A tryptophan on a target loop stood out at this site, touched by both chains of the starting antibody Fv. The target was the UPF0102 protein EV192_106425 from Pseudonardiaceae family sequence data, and all structures and binding changes described here were computed, not measured.

The target sequence: MTTRPANPRHELGKRGEDLAVDYLTRHGLKFLIRNWRCREGEVDILLTDDSARVLVACEVKTRSGGGFGTPAEAVDDEKARRVRLVATHWLAHFKVPWVPIRGDIMSIVWPPNTTPRIRHWKGAF

The starting binder: VH: QITLKESGPTLVKPTQTLTLTCTFSGFSLNSADERISWIRQPPGKALEWLASINYQDITHNNPSLKSRLTVTKDTSKNQVVLTMTNMDPVDTATYYCARTVLGLGPGGWSTVWGQGTLVTVSS VL: DIQMTQSPSSLSTSVGDRVTITCRASQGVSKGLAWYQQKPGKAPKLLIYAASNLQSGVASRFSGSGSGTDFTFTISSLQPEDVATYFCQQLFVFPYTFGQGTKLEIK

Co-folded model of the target and the binder:
């Protein structure tokens, strides 16, 4: 249980991640873990395909307005390297046989009192 | 059955812009599992990965050449175009395009390659 | 950038011999490594992916092993058609760099 008042941006981000997990699983990916962390950094969502042939590391960006932005604006090269390292450490830590890692970006635009708009950028990094 | 073919100029002067076209058949660029990648090989030297593009127009350019490279596609023609600005004699190389399949992000494994086109950069 | 160093740079041996080529990465690349064969005047051909997986249609005499920084490519019994240059490529961290190549010849 948190002891701090809810932060509106933190709550929007959590709603966005919840939406992203729901969206990704409805579109055929198998959920593994979210907000996993190691010394190298953290990853928002890890998933795999139905045959466990690929590990998908998905970063989620949720905004209350405007457009989706570009993949590069959401995850720059340095962030991409850290996320891929974190995903590799997940495989090693849980003794999962190595598989290729695919970097995805989920962009969500969720204005107040509207339905969210979603863009799923597959293999963005 | 999958084929790729590079086309474009074989001789370019220093400072000019190179435009190469990759025309492919036997597959469509329509899933996250596939990319078209550009790779070059200077005479007698190692291969160098340049750039790639996927079906959503997501590109990755080699950082050492990032500002010089542009990759675009025309899915109606099964074509991918590499544009490289400010050519220099050190850019003389055989340029390949390749079908790259699901792997470690935007690079992937290059399963089928075009036969390559030699581009010479000289006065 | 991750530097890929192959050894040896050239090799001359006899038909039927076992051939071993190594590739070393300057940083760990897990199993994100591929091996390619390139015959003179031809494009590279993928032989091994993910360090040890044989690509479809590739002869079983080719194999790969390793993880992290040290990788080995093996031809169990050299055939005349295996004369080529062999390259490794890391596919773990962008940009996806290649080794300098190992030129294989028959005595």
């Amino acid at each position: 249980m948190t002891t701090r008042p809810a932060n509106p941006r933190h709550e929007l981000g959590k709603r966005g991640e919840d939406l992203a997990v729901d969206y990704l699983t409805r579109h055929g990916l198998k959920f593994l873990i979210r907000n996993w962390r190691c010394r190298e950094g953290e990853v928002d969502i890890l998933l795999t395909d139905d045959s466990a042939r690929v590990l998908v590391a998905c970063e989620v960006k949720t905004r209350s307005g405007g457009g989706f932005g570009t993949p590069a604006e959401a995850v720059d090269d340095e962030k991409a390297r850290r996320v891929r390292l974190v995903a590799t450490h997940w495989l090693a830590h849980f003794k999962v046989p190595w598989v290729p890692i695919r970097g995805d970006i989920m962009s969500i635009v969720w204005p107040p009192n509207t339905t969210p708009r979603i863009r799923h950028w597959k293999g963005a990094f | 059955q999958i084929t790729l073919k590079e086309s474009g100029p074989t001789l370019v002067k220093p400072t000019q812009t190179l435009t190469l076209t990759c025309t492919f058949s036997g597959f469509s660029l329509n899933s996250a599992d596939e990319r078209i990648s550009w790779i070059r090989q200077p005479p007698g030297k190692a291969l160098e990965w340049l750039a790639s593009i996927n079906y959503q127009d997501i590109t990755h350019n080699n950082p050492s050449l990032k500002s010089r490279l542009t990759v675009t596609k025309d899915t109606s023609k099964n074509q991918v175009v590499l544009t490289m600005t400010n050519m220099d004699p050190v850019d003389t190389a055989t340029y390949y395009c390749a079908r790259t399949v699901l792997g470690l992000g935007p690079g992937g494994w290059s399963t089928v390659w075009g036969q390559g086109t030699l581009v010479t950069v000289s006065s | 950038d991750i530097q890929m160093t192959q050894s040896p740079s050239s090799l001359s041996t006899s038909v039927g011999d076992r051939v071993t080529i190594t590739c070393r990465a300057s940083q760990g690349v897990s199993k994100g490594l591929a091996w390619y064969q390139q015959k003179p005047g031809k494009a590279p051909k993928l032989l091994i992916y993910a360090a040890s997986n044989l690509q479809s249609g590739v002869a079983s005499r080719f194999s790969g092993s390793g993880s992290g920084t040290d990788f080995t490519f093996t031809i169990s019994s050299l055939q005349p058609e295996d004369v080529a240059t062999y390259f490794c490529q890391q596919l773990f961290v962008f940009p996806y760099t290649f080794g300098q190549g190992t030129k294989l010849e028959i005595k």

We'll label binder residues HC for the heavy chain and LC for the light, numbered sequentially along each. Every design was made from the best so far, which we'll call the template.

## LC F92Q

We began in CDR-L3, where LC F92 rested against target L85 and T88. Introduced into the binder, F92Q left predicted affinity about the same, so the template stayed. Glutamine hydrogen-bonded to T88, perhaps offsetting packing lost here and in CDR-H3.

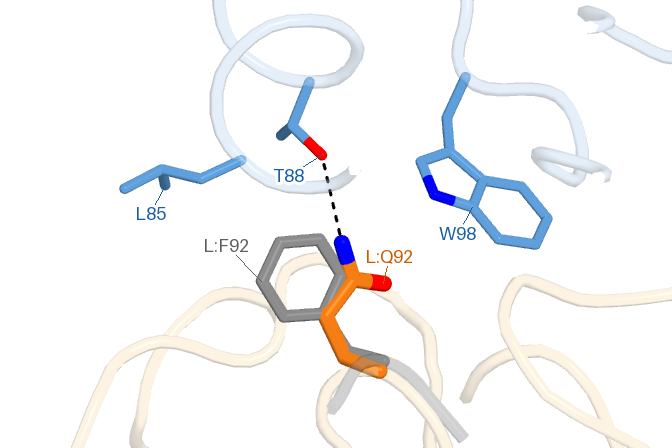
LC F92Q near target L85 and T88, with the old side chain gray, the new one orange and target residues blue. Dashes in these pictures mark polar contacts in a single prediction; the text follows the consensus of the predictions, so the two can differ.

## HC P106Y

In CDR-H3, HC P106 lay against target F125. The binder with P106Y was a weaker predicted hit than the template. Its placement was uncertain, so contacts offered no explanation.

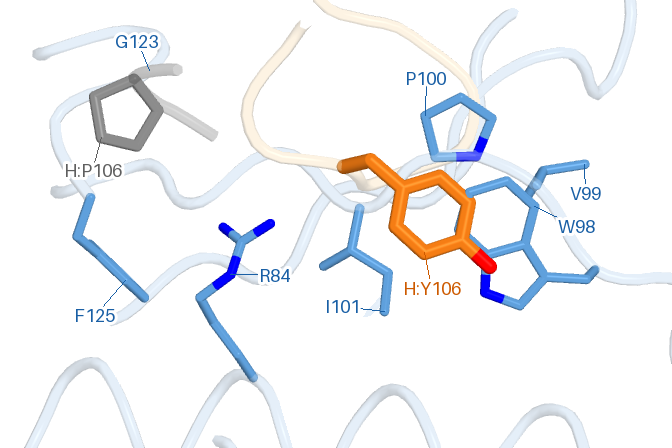
HC P106Y laid onto the template's pose, near target W98 and F125.

## LC G32D

LC G32, in CDR-L1, had no consistent contact. Carrying G32D, the binder formed a far stronger predicted interaction and became the template. Aspartate made a salt bridge with target R84, while CDR-L3 gained packing and CDR-H3 lost contacts. A small polar side chain reaching the target probably helped, though the role of charge was not isolated.

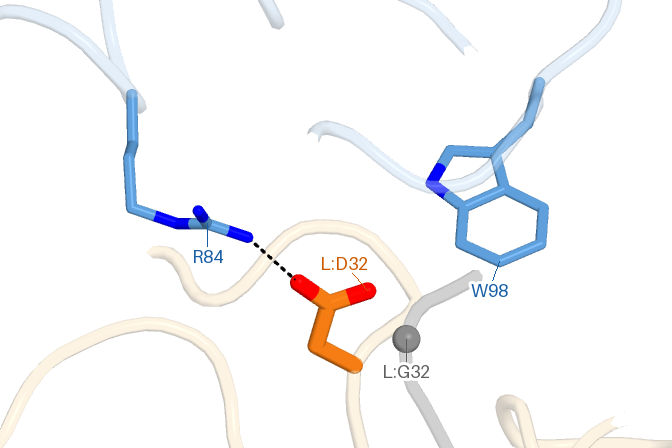
LC G32D with target R84 and W98.

## LC K31G

Next door, LC K31 leaned on that tryptophan, target W98. With K31G, the modelled interaction suffered greatly. Glycine lost the contact, and CDR-H3 gains did not compensate. Lysine's long chain probably suited the aromatic ring.

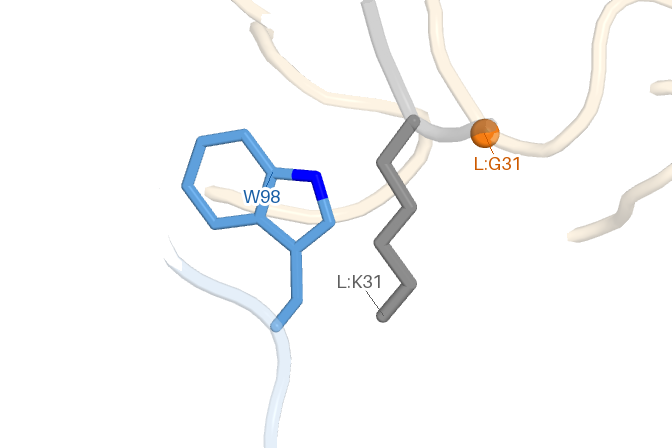
LC K31G beside target W98.

## HC D33Y

Over in CDR-H1, HC D33 had no regular partner on the target. For the D33Y variant, the interface was predicted to bind better, and this mutation joined the template. Tyrosine hydrogen-bonded to target D49 and R102 and nestled against A52, V54 and R102, while HC L104 gained contacts. A ring with a polar tip apparently suited this partly greasy, partly charged patch.

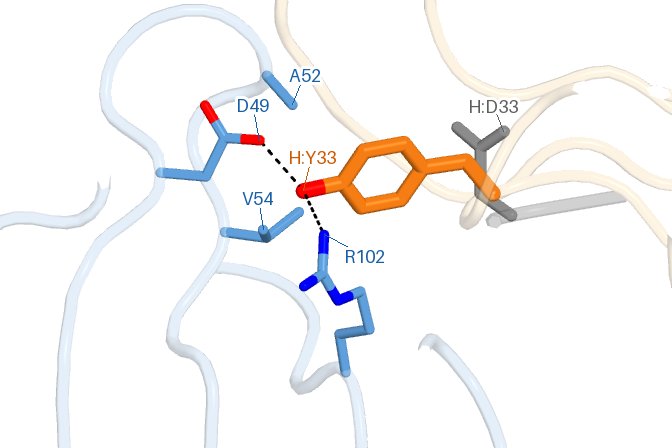
HC D33Y among target D49, A52, V54 and R102.

## LC S30K

In this template, LC S30 of CDR-L1 hydrogen-bonded to target W98. Introducing S30K severely compromised predicted affinity. No reliable pose emerged, so crowding or charge repulsion remained guesses.

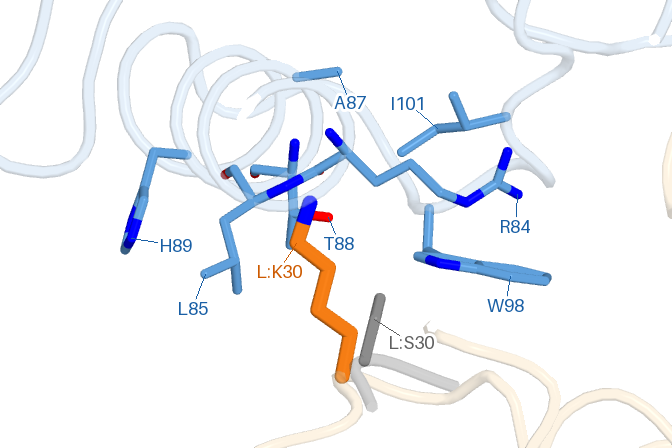
LC S30K overlaid on the template's pose, near target R84 and W98.

## HC Q56D

HC Q56, in CDR-H2, hydrogen-bonded to the target backbone at H120 and K122 and touched W121. The Q56D binder was a far weaker computed hit. Aspartate traded all that for a salt bridge with target R119. It probably missed glutamine's ability to donate hydrogen bonds.

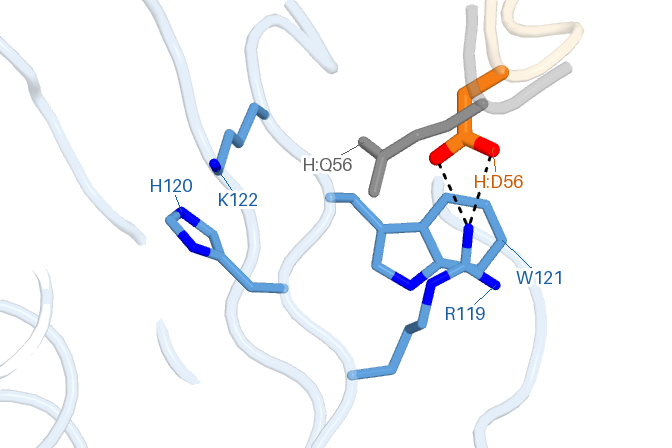
HC Q56D with target R119, H120, W121 and K122.

## LC V93D

LC V93, in CDR-L3, sat against target R81. Carrying V93D, the binder formed a far weaker predicted interaction than the template. Yet aspartate kept the packing and added a salt bridge to R81. The cost may have come from stripping water off the charge, or from contacts lost at HC L104.

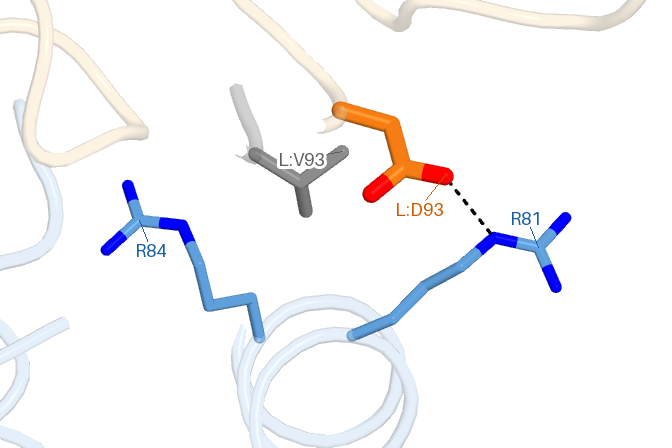
LC V93D with target R81 and R84.

## HC I58L

Back in CDR-H2, HC I58 fitted against target P71, W121 and A124. With I58L, the modelled interaction was essentially unaffected, and isoleucine stayed. Leucine touched the same residues, suggesting that hydrophobic bulk mattered more than branching.

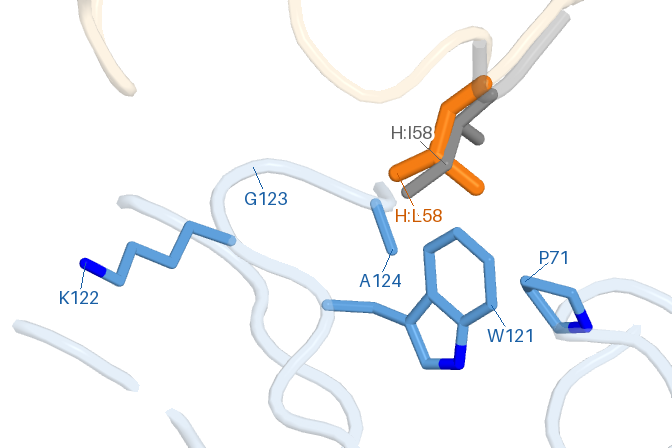
HC I58L with target P71, W121 and A124.

## HC Y33L

HC Y33 engaged target D49, A52, V54 and R102. For the Y33L variant, the interface was predicted to bind far worse. Its geometry was unresolved, but leucine lacked both ring and hydroxyl, a plausible cause.

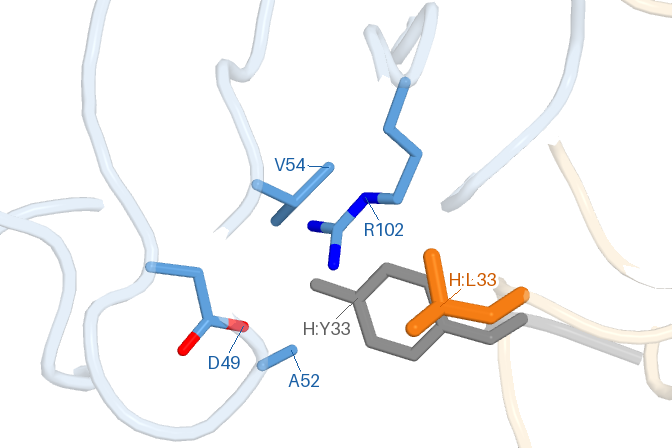
HC Y33L near target D49, V54 and R102.

## HC L104S

In CDR-H3, HC L104 shared a backbone hydrogen bond with target A52 and touched R53, V99 and P100. Introducing L104S roughly conserved predicted affinity, leaving the template unchanged. Serine only grazed A52, so leucine's contacts apparently added little overall.

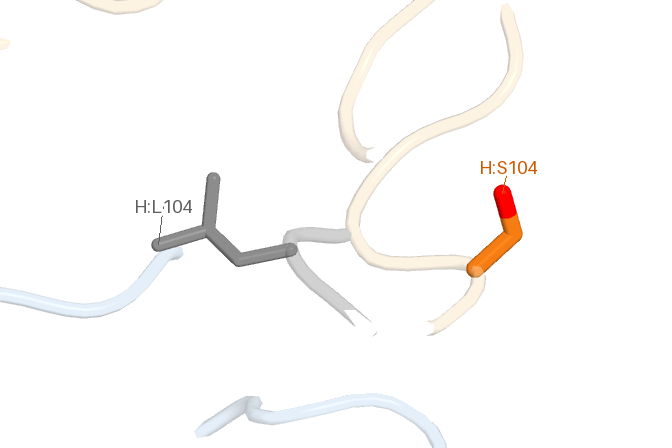
HC L104S, with the old binder laid onto the new pose.

## LC F92D

By now LC F92 lay against target R84 and L85, its backbone hydrogen-bonding to R84. The F92D binder was a far weaker predicted hit. Aspartate scarcely reached R84, and HC L104 and LC F94 lost packing. Since glutamine had been tolerated earlier, shortness or charge seemed likelier causes than the missing ring alone.

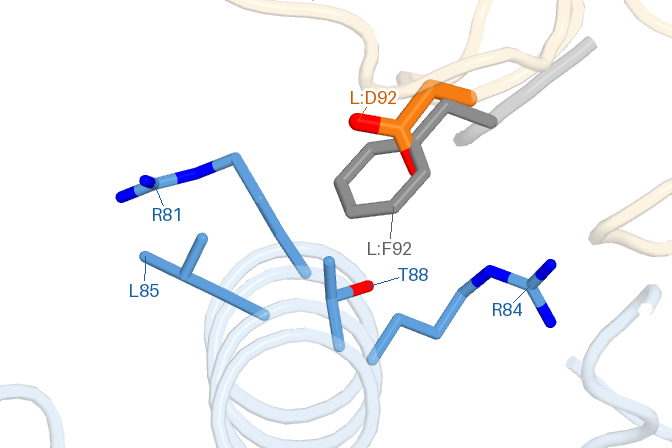
LC F92D with target R84, L85 and T88.

## LC D32T

In the current template, LC D32 only brushed target R84 and W98. Carrying D32T, the binder roughly matched the template's predicted interaction, and aspartate stayed. Threonine lightly touched W98, suggesting that charge was dispensable here, at least in this background.

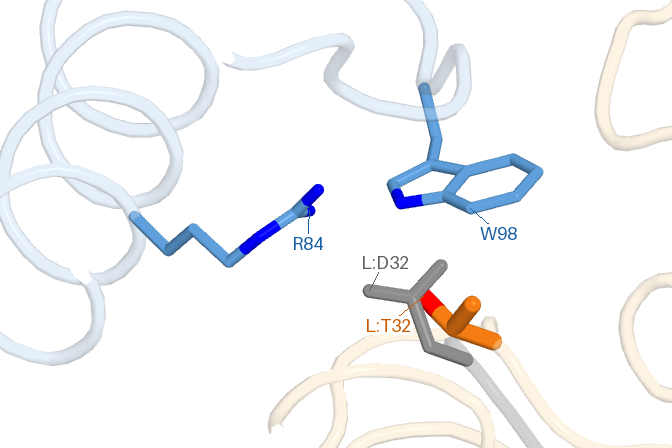
LC D32T with target R84 and W98.

## HC I58E

Recall that HC I58 covered target P71, W121 and A124. With I58E, the computed interaction suffered badly. No dependable pose was found, but a charge probably fitted poorly on a nonpolar patch that had accepted leucine.

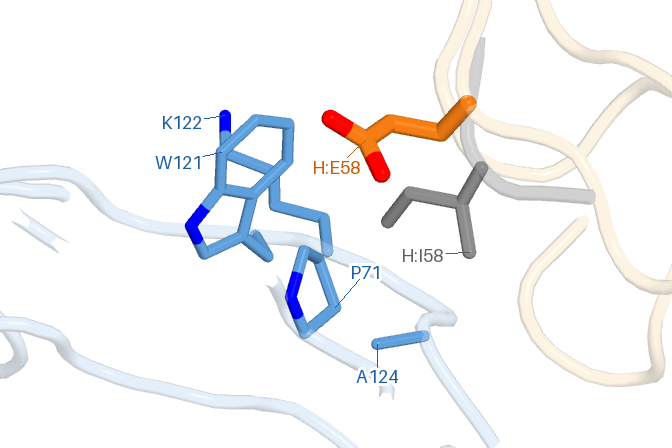
HC I58E laid onto the template's pose, near target P71, W121 and A124.

## HC L104P

HC L104 still contacted target A52, R53, V99 and P100. For the L104P variant, the interface was predicted to bind much as before, so leucine remained. Proline settled against target R53 and V54, HC W109 gained packing, and HC Y33 and N54 lost contacts. As with serine, the position seemed adaptable.

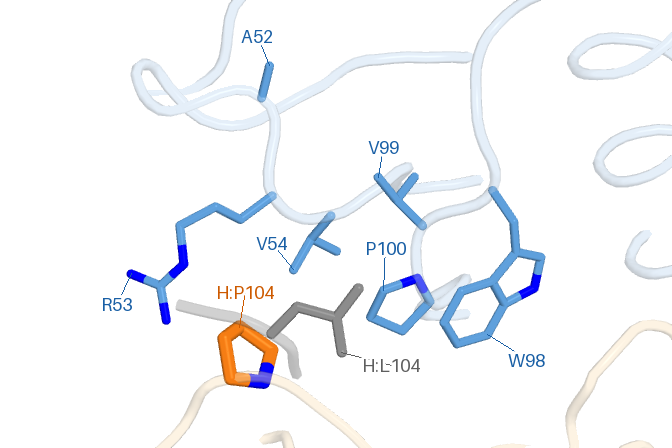
HC L104P with target A52, R53 and V54.

## HC Q56E

HC Q56, remember, held the target backbone at H120 and K122. Introducing Q56E greatly compromised predicted affinity. The binder could not be placed reliably. Glutamate matched glutamine's length, so both acidic mutations pointed toward a need for the neutral amide.

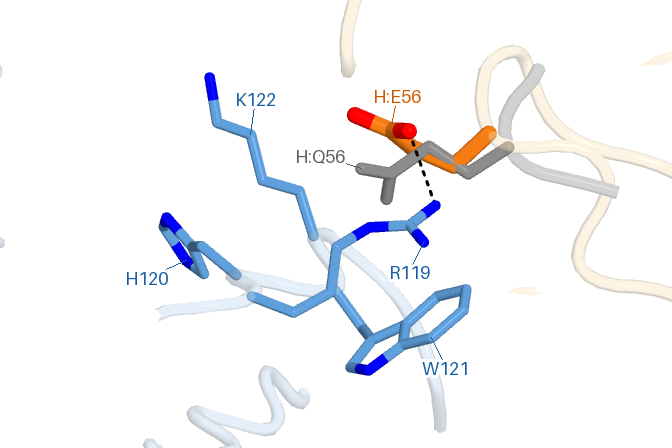
HC Q56E overlaid on the template's pose, near target H120, W121 and K122.

## HC Y33W

HC Y33 combined packing with hydrogen bonds to target D49 and R102. The Y33W binder was a weaker predicted hit than the template. Tryptophan still touched target V54 and R102 but lost those bonds and the A52 contact. Given leucine's larger drop, both ring and hydroxyl probably contributed.

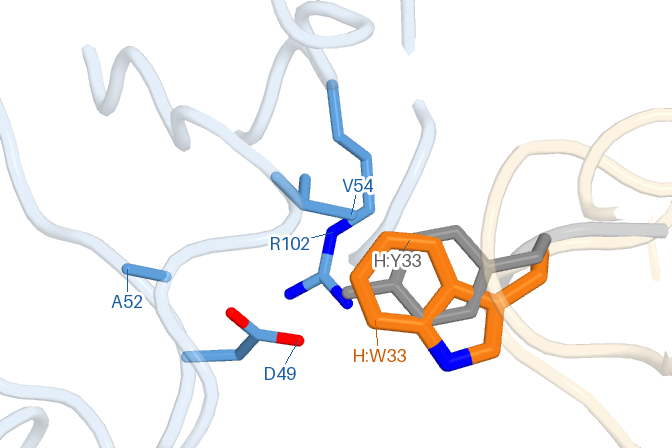
HC Y33W among target D49, A52, V54 and R102.

## What the predictions favored

The best design carried LC G32D/HC D33Y and was predicted to bind far better than the start, with a confidently modelled interface.

Its sequence: VH: QITLKESGPTLVKPTQTLTLTCTFSGFSLNSAYERISWIRQPPGKALEWLASINYQDITHNNPSLKSRLTVTKDTSKNQVVLTMTNMDPVDTATYYCARTVLGLGPGGWSTVWGQGTLVTVSS VL: DIQMTQSPSSLSTSVGDRVTITCRASQGVSKDLAWYQQKPGKAPKLLIYAASNLQSGVASRFSGSGSGTDFTFTISSLQPEDVATYFCQQLFVFPYTFGQGTKLEIK

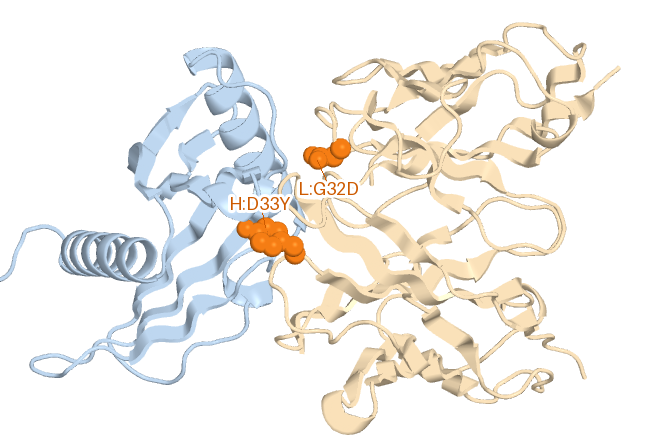
The whole final complex, with the target pale blue, the binder pale orange and the mutated side chains as orange spheres.

So what did this target want? On the heavy chain, the predictions favored tyrosine at HC 33 for target D49 and R102, glutamine at HC 56 for the backbone around W121, and isoleucine or leucine at HC 58 for the nonpolar patch. Proline was preferred to tyrosine at HC 106, whereas HC 104 accepted quite different residues.

On the light chain, they favored LC S30 and K31 against target W98, aspartate or threonine at LC 32, phenylalanine or possibly glutamine at LC 92, and valine at LC 93.

They disfavored leucine or tryptophan at HC 33, lysine at LC 30, glycine at LC 31 or 32, and acids at HC 56, HC 58, LC 92 and LC 93. Even on this arginine-rich surface, a new salt bridge was no guarantee of better predicted binding.